Mutating a minibinder against an Opitutaceae aldehyde dehydrogenase

The starting design was a helical minibinder of 69 residues, modelled against an aldehyde dehydrogenase from Opitutaceae, or possibly one domain of it.

Target: MKTTDTSETIDLLNTLIETCKDGCEGFKTAAADSKDSELQAVFHRYSAQRSDFARELRALVGTLGGDPDKHGSVTGALHRGWINIKAAVSSNEPHAVLAEAERGEDAAVSAYRNASEQIYDPAARDLVSRQFNAVKAAHDQIRDLRDSPRYAKK

Starting design: DDEEEERKRGWDAVYRWLYLLPRALRLGADASAELRAEVDRLYERVLAFFRANGLDEQEAAAEELMAQQ

Folding the sequences together gives this model.
């Protein structure tokens, strides 16, 4: 059942902001330590995408009268799906990096799926739907790269 | 594929729980039995998911949120 409660809509958007911040940092870490130039470019692109998404969401929260910076440290920990990225990049194995990115992005996909199912407000729904499609596409590309002949575990 | 599907269902449960929990808290005694049961069921799934995947910070955060109830 979709919500028309502006407060619940703002809470969902703030959740997505935190999810995008986690993804932005995860992809940034993956890019910084990657020795594979093709993967580095992919990771840089997705880090920038998540930064842009967070900015769009913050603007919408402001338009709805909410505070995009209102959240507790406890909720931030719950959204952290990118746990082992530093260990993965240290292994110097592209498959491990892609596997960790795919696992970390499962959280983002689920956060967007939930928000897209709950939001009734047309402006918020349209924005979230567009970003959801992009986040899912990014997740799927990373999974496909992980499993591709070039990067599959030997 | 089964492992990947289970991870997706785990995160789906997390975000559904995060959506319903604040609603139940705001309603307090007025929360329906159905809402309370769903929040409790999701919480059990969320803890099991975090434990199975080594998500220790997330597990601790979930326990703290429910303890405030």
């Amino acid at each position: 059942m979709k919500t028309t409660d502006t407060s619940e809509t703002i809470d969902l958007l703030n959740t997505l902001i935190e999810t995008c911040k986690d993804g932005c940092e995860g992809f940034k870490t993956a890019a910084a330590d990657s020795k594979d130039s093709e993967l580095q470019a992919v990771f840089h692109r997705y880090s920038a995408q998540r930064s842009d998404f967070a900015r769009e969401l913050r603007a919408l929260v402001g338009t709805l009268g909410g505070d995009p910076d209102k959240h507790g440290s406890v909720t931030g920990a719950l959204h952290r799906g990118w746990i082992n990225i530093k260990a993965a990049v240290s292994s110097n194995e592209p498959h491990a990096v892609l596997a960790e990115a795919e696992r970390g992005e499962d959280a983002a996909v689920s956060a967007y799926r939930n928000a897209s199912e709950q939001i009734y407000d047309p402006a918020a729904r349209d924005l979230v739907s567009r970003q959801f499609n992009a986040v899912k596409a990014a997740h799927d590309q990373i999974r496909d790269l992980r499993d591709s002949p070039r990067y599959a575990k030997k | 594929d089964d492992e990947e599907e289970e991870r997706k269902r785990g995160w789906d449960a997390v975000y559904r729980w995060l959506y319903l929990l604040p609603r139940a808290l705001r309603l307090g005694a007025d929360a329906s039995a159905e809402l309370r049961a769903e929040v409790d069921r999701l919480y059990e799934r969320v803890l099991a998911f975090f434990r199975a995947n080594g998500l220790d910070e997330q597990e601790a955060a979930a326990e703290e949120l429910m303890a405030q109830q």

The binder's first helix lay across a largely helical site. Its R7 and D12 formed salt bridges toward one end, R23 and R26 paired with target E8 at the other, and W11, Y15 and Y19 packed in between. Binder W17, F50, Q58 and A61 gathered around target L78.

All structures and outcomes here came from computation, with nothing measured by experiment. Each step mutated the running best, and its mutations were carried forward only if they improved on it.

Step 1. Y19E and A61S were made together. Y19 had hydrogen-bonded to target E8 and packed against L12 and Q118, while A61 rested on target L78. The pair was predicted to be severely damaging. S61 still met L78, but E19 kept only Q118. A carboxylate near the target's acidic E8 and nonpolar L12 was a plausible cause, though the serine may have contributed.

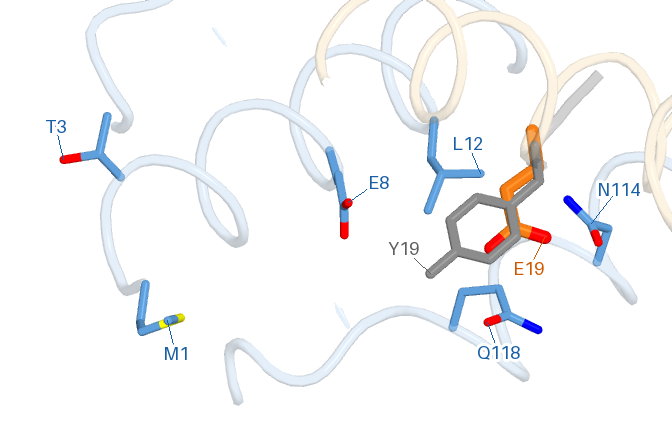
Y19E near target E8, L12 and Q118, with the old side chain gray, the new one orange and target residues blue. Each close-up shows one of several predicted models, with close polar atoms joined by dashes; the discussion ignores those that don't recur across predictions.

Step 2. Y15D replaced a ring that touched target T15, A107, S110, A111 and N114 and hydrogen-bonded to H79. The prediction was heavily damaging, and the binder could no longer be placed reliably. Burying a charge in this uncharged patch probably cost hydration that nothing repaid.

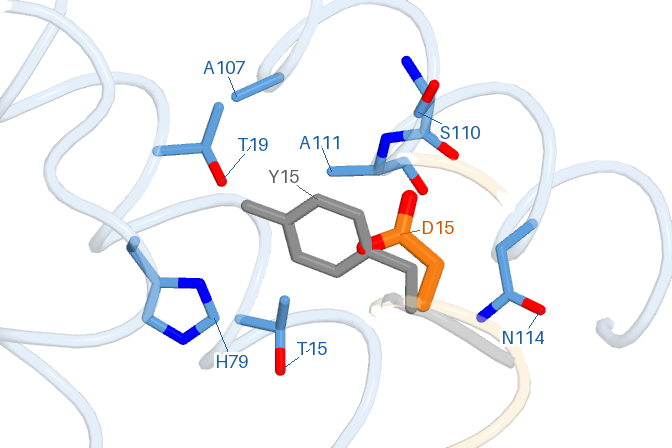
Y15D laid onto the earlier pose, near target T15, H79, A107 and N114.

Step 3. E64F altered a third-helix glutamate that only grazed target V74. It was predicted to be tolerated, with no real gain, and was not kept. F64 packed against V74 while binder W17 lost target L78, so one nonpolar contact may have offset another.

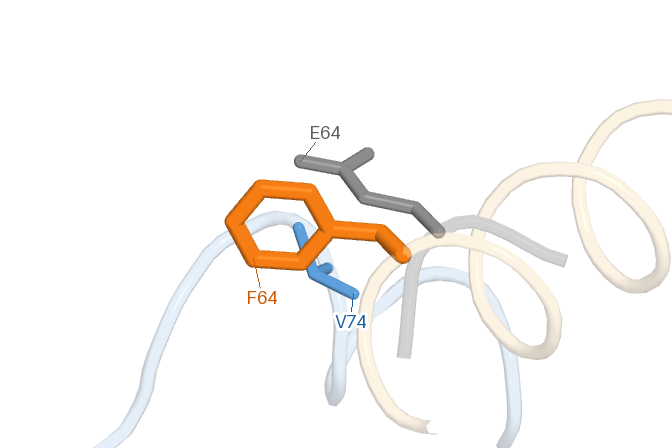
E64F beside target V74.

Step 4. R7S was combined with Y15V. R7 had formed salt bridges with target E102 and D106 and leaned on R103, and Y15 had filled the patch between target H79 and N114. Together they were predicted to be strongly damaging. S7 only hydrogen-bonded to D106, and V15 retained S110, A111 and N114. The lost salt bridges were a likely cost, but neither mutation was tested alone.

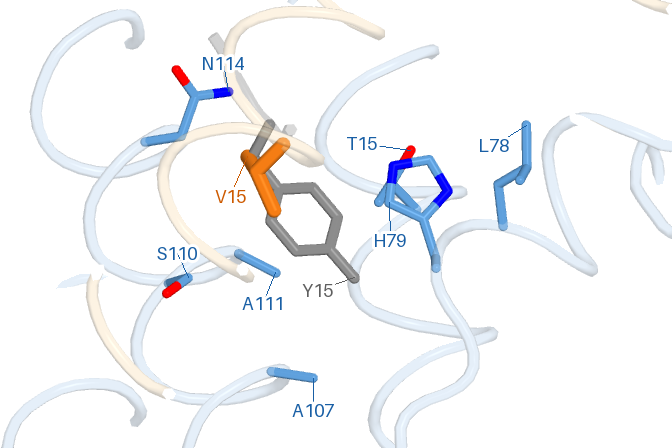
Y15V among target H79, S110, A111 and N114.

Step 5. R23F and E57L each replaced a salt-bridging residue, R23 having paired with target E8 and E57 with target R80. The predicted effect was severely damaging, leaving no dependable binding pose. Nonpolar side chains cannot satisfy those target charges, although which loss mattered more was unresolved.

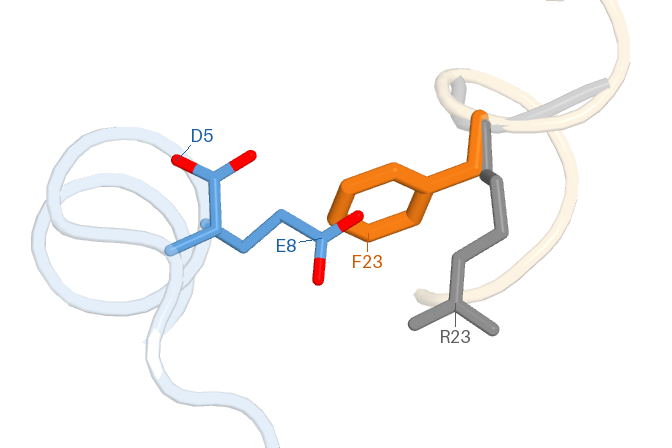
R23F laid onto the earlier pose, near target D5 and E8.

Step 6. R7K exchanged one positive residue for another at the salt bridges to target E102 and D106. This was predicted to be plainly damaging. K7 made neither bridge and sat near the like-charged target R103. Arginine's longer reach and broad guanidinium group probably let it span two carboxylates where lysine could not.

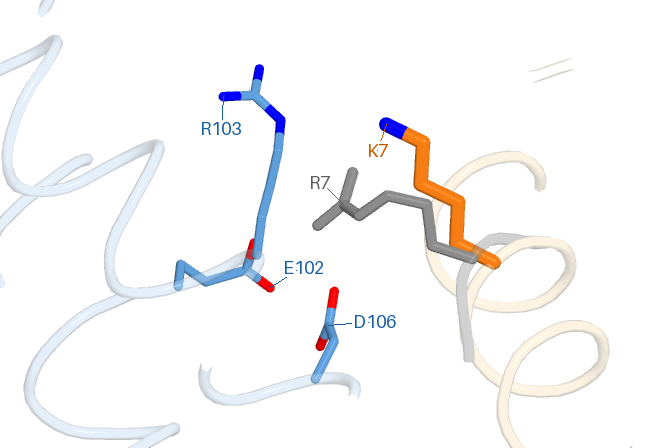
R7K with target E102, R103 and D106.

Step 7. D12W came with R26L. D12 had hydrogen-bonded to target S110 and formed a salt bridge with R113, while R26 paired with target E8. The combination was predicted to be highly damaging, and the binder's position became uncertain. Removing charge pairs at both ends of the helix could explain this, as could the tryptophan's bulk.

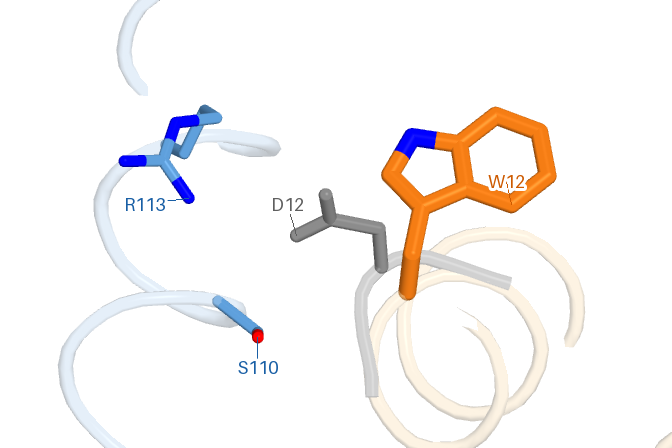
D12W near target S110 and R113.

Step 8. Y15A and Y19F changed both interface tyrosines, the first lying between target H79 and N114 and the second touching target E8, L12 and Q118. The pair was predicted to be clearly advantageous and became the running best. A15 touched just N114, F19 packed against target T4, E8, L12 and Q118, and binder L18 reached target H79. A small residue at 15 may have let the helix settle while a ring at 19 preserved packing, but the credit could not be divided.

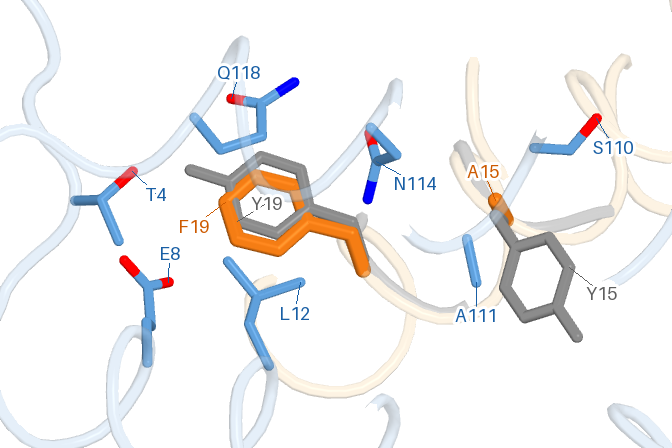
Y15A and Y19F with target T4, E8, L12, N114 and Q118.

Step 9. A61L enlarged a residue resting on target L78. The prediction was that it was tolerated without benefit, so alanine stayed. L61 packed against target V74 and L78, but binder E57 and Q58 lost their polar links to target R80, perhaps cancelling the gain.

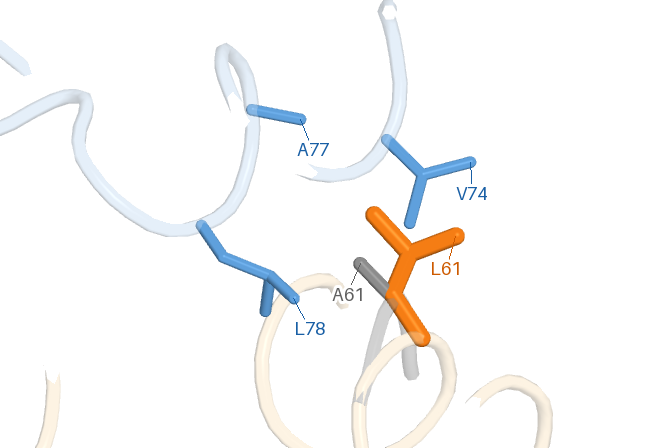
A61L against target V74, A77 and L78.

Step 10. R16H and L55H changed residues with only glancing contacts, R16 to target N114 and Q118 and L55 to target I83. They were predicted to be very damaging. The binder adopted a different pose, with H16 against target R103 and H55 lacking a stable partner. The faint original contacts did not explain so large a change.

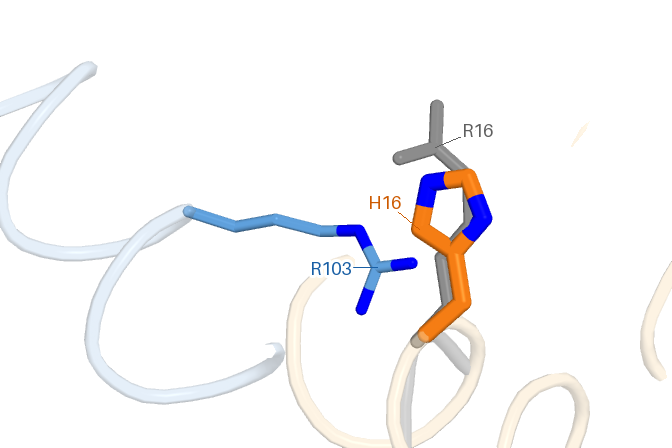
R16H near target R103, with the old binder laid onto the new pose.

Step 11. E4Y was paired with R23Y. E4 had formed a salt bridge with target R146, close to the like-charged E102, and R23 had one with target E8. This step was predicted to be strongly damaging. Y4 packed against target H139 and Y23 against target M1 and E8, while binder F19 lost E8. Ring packing apparently could not replace the two charge pairs.

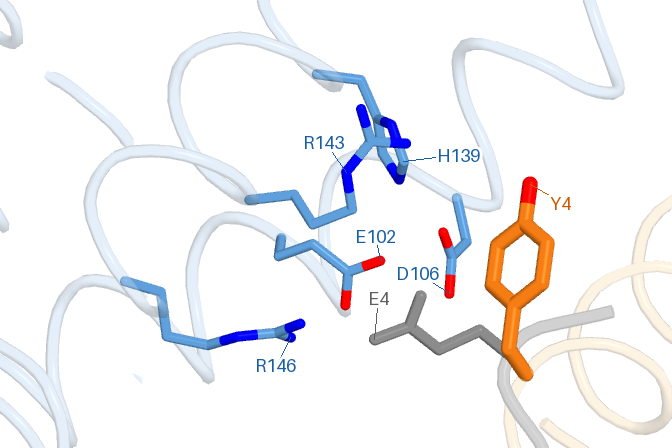
E4Y near target E102, H139 and R146.

Step 12. D12E and R23K preserved both charges, where D12 had engaged target S110 and R113 and R23 had engaged target E8. In the prediction they were severely damaging. Both new side chains merely brushed those partners, suggesting that length and shape mattered beyond charge at one or both positions.

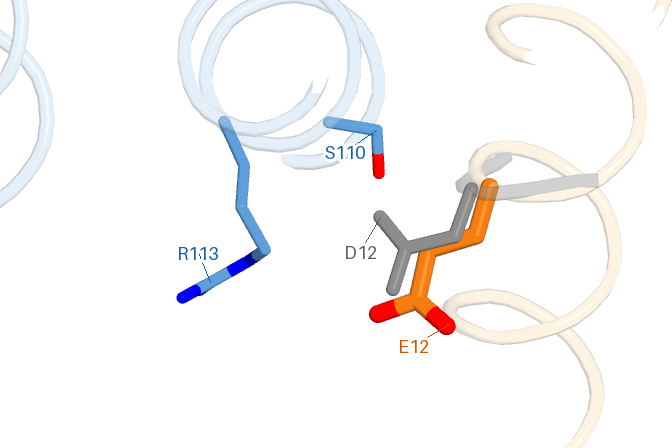
D12E beside target S110 and R113.

Step 13. P22K replaced a first-helix proline that had no lasting contact with the target. It was predicted to be clearly advantageous and joined Y15A and Y19F in the running best. K22 packed against target D11, binder V14 and Q58 gained packing on target L78, and R26 reached target S7. Lysine's fit beside the acidic D11 probably helped, and removing proline may also have made the helix more regular.

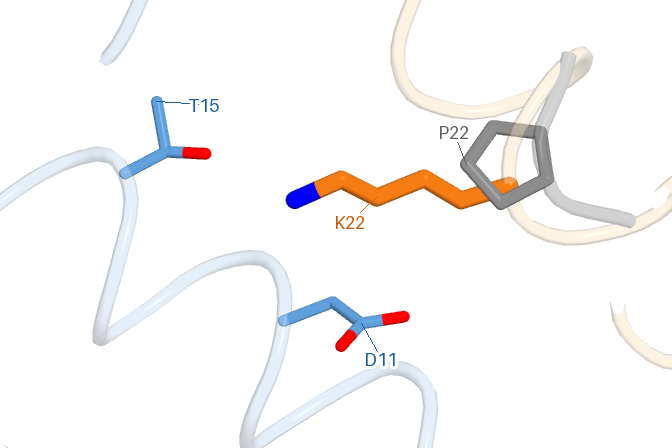
P22K near target D11 and T15.

Step 14. L18G removed a side chain that packed against target L78. The mutation was predicted to be tolerated, changing little, and was not retained. G18 scarcely reached L78, while binder W11 gained target H79. The other residues surrounding L78 may have made this leucine dispensable.

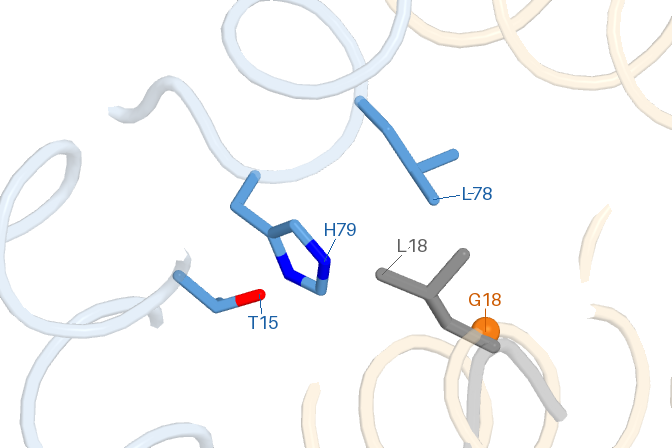
L18G near target T15, L78 and H79.

Step 15. K22R changed the lysine lying against target D11. The predicted result was heavily damaging. R22 left D11 to hydrogen-bond with target T15 and pack against V74, while binder V14, L55 and E57 lost packing on target L78, I83 and A77, respectively. Arginine also removes the proline and carries a positive charge, so lysine's particular fit seemed important.

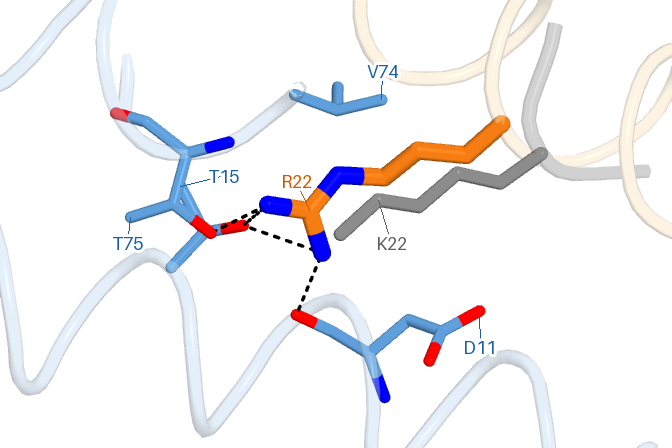
K22R with target D11, T15 and V74.

Step 16. W11N and L55W were made together. W11 had covered target D106 and A107, and L55 had touched target I83. They were predicted to be plainly damaging. N11 hydrogen-bonded to D106 and still touched A107, and W55 stayed on I83, but binder V14 lost target L78. Either giving up the broad ring at 11 or adding bulk at 55 could have disturbed the fit.

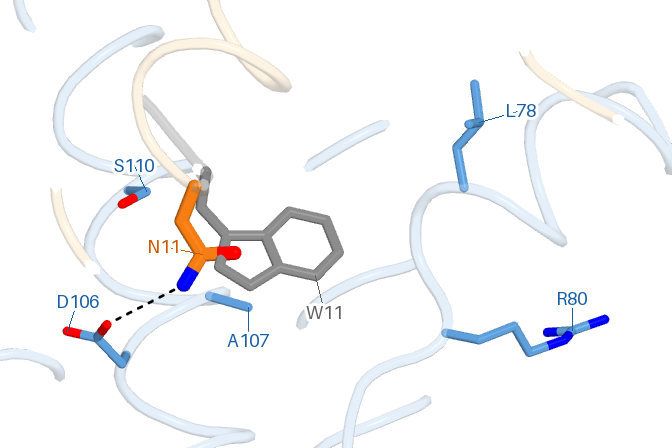
W11N near target D106, A107 and S110.

The best design overall carried Y15A, Y19F and P22K. It was predicted to be far better than the start, with a confidently modelled interface.

Final design: DDEEEERKRGWDAVARWLFLLKRALRLGADASAELRAEVDRLYERVLAFFRANGLDEQEAAAEELMAQQ

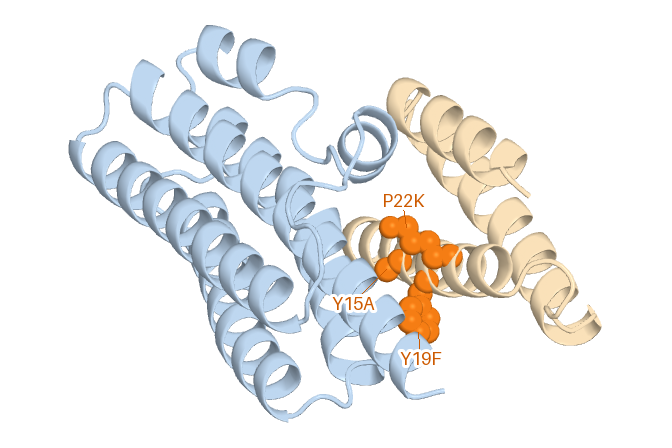
The final complex, with the target pale blue, the binder pale orange and the side chains that differ from the start as orange spheres.

The predictions favored precisely fitted charges along the binder's first helix: arginine at 7 for target E102 and D106, and lysine at 22 beside target D11. They also favored keeping D12 for target S110 and R113, R23 and R26 for target E8, E4 for target R146 and E57 for target R80, though these were changed only in pairs.

Between the charges, the favored arrangement was W11 over target D106 and A107, with a small A15 against target N114 alongside an aromatic F19 against target L12 and Q118. A largely nonpolar cluster, including binder V14, W17, F50 and A61, covered target V74 and L78, where extra bulk at 61 or 64 brought no predicted gain. The predictions argued against aspartate at 15, against trading salt bridges for hydrophobic side chains, and against treating residues of the same charge as interchangeable.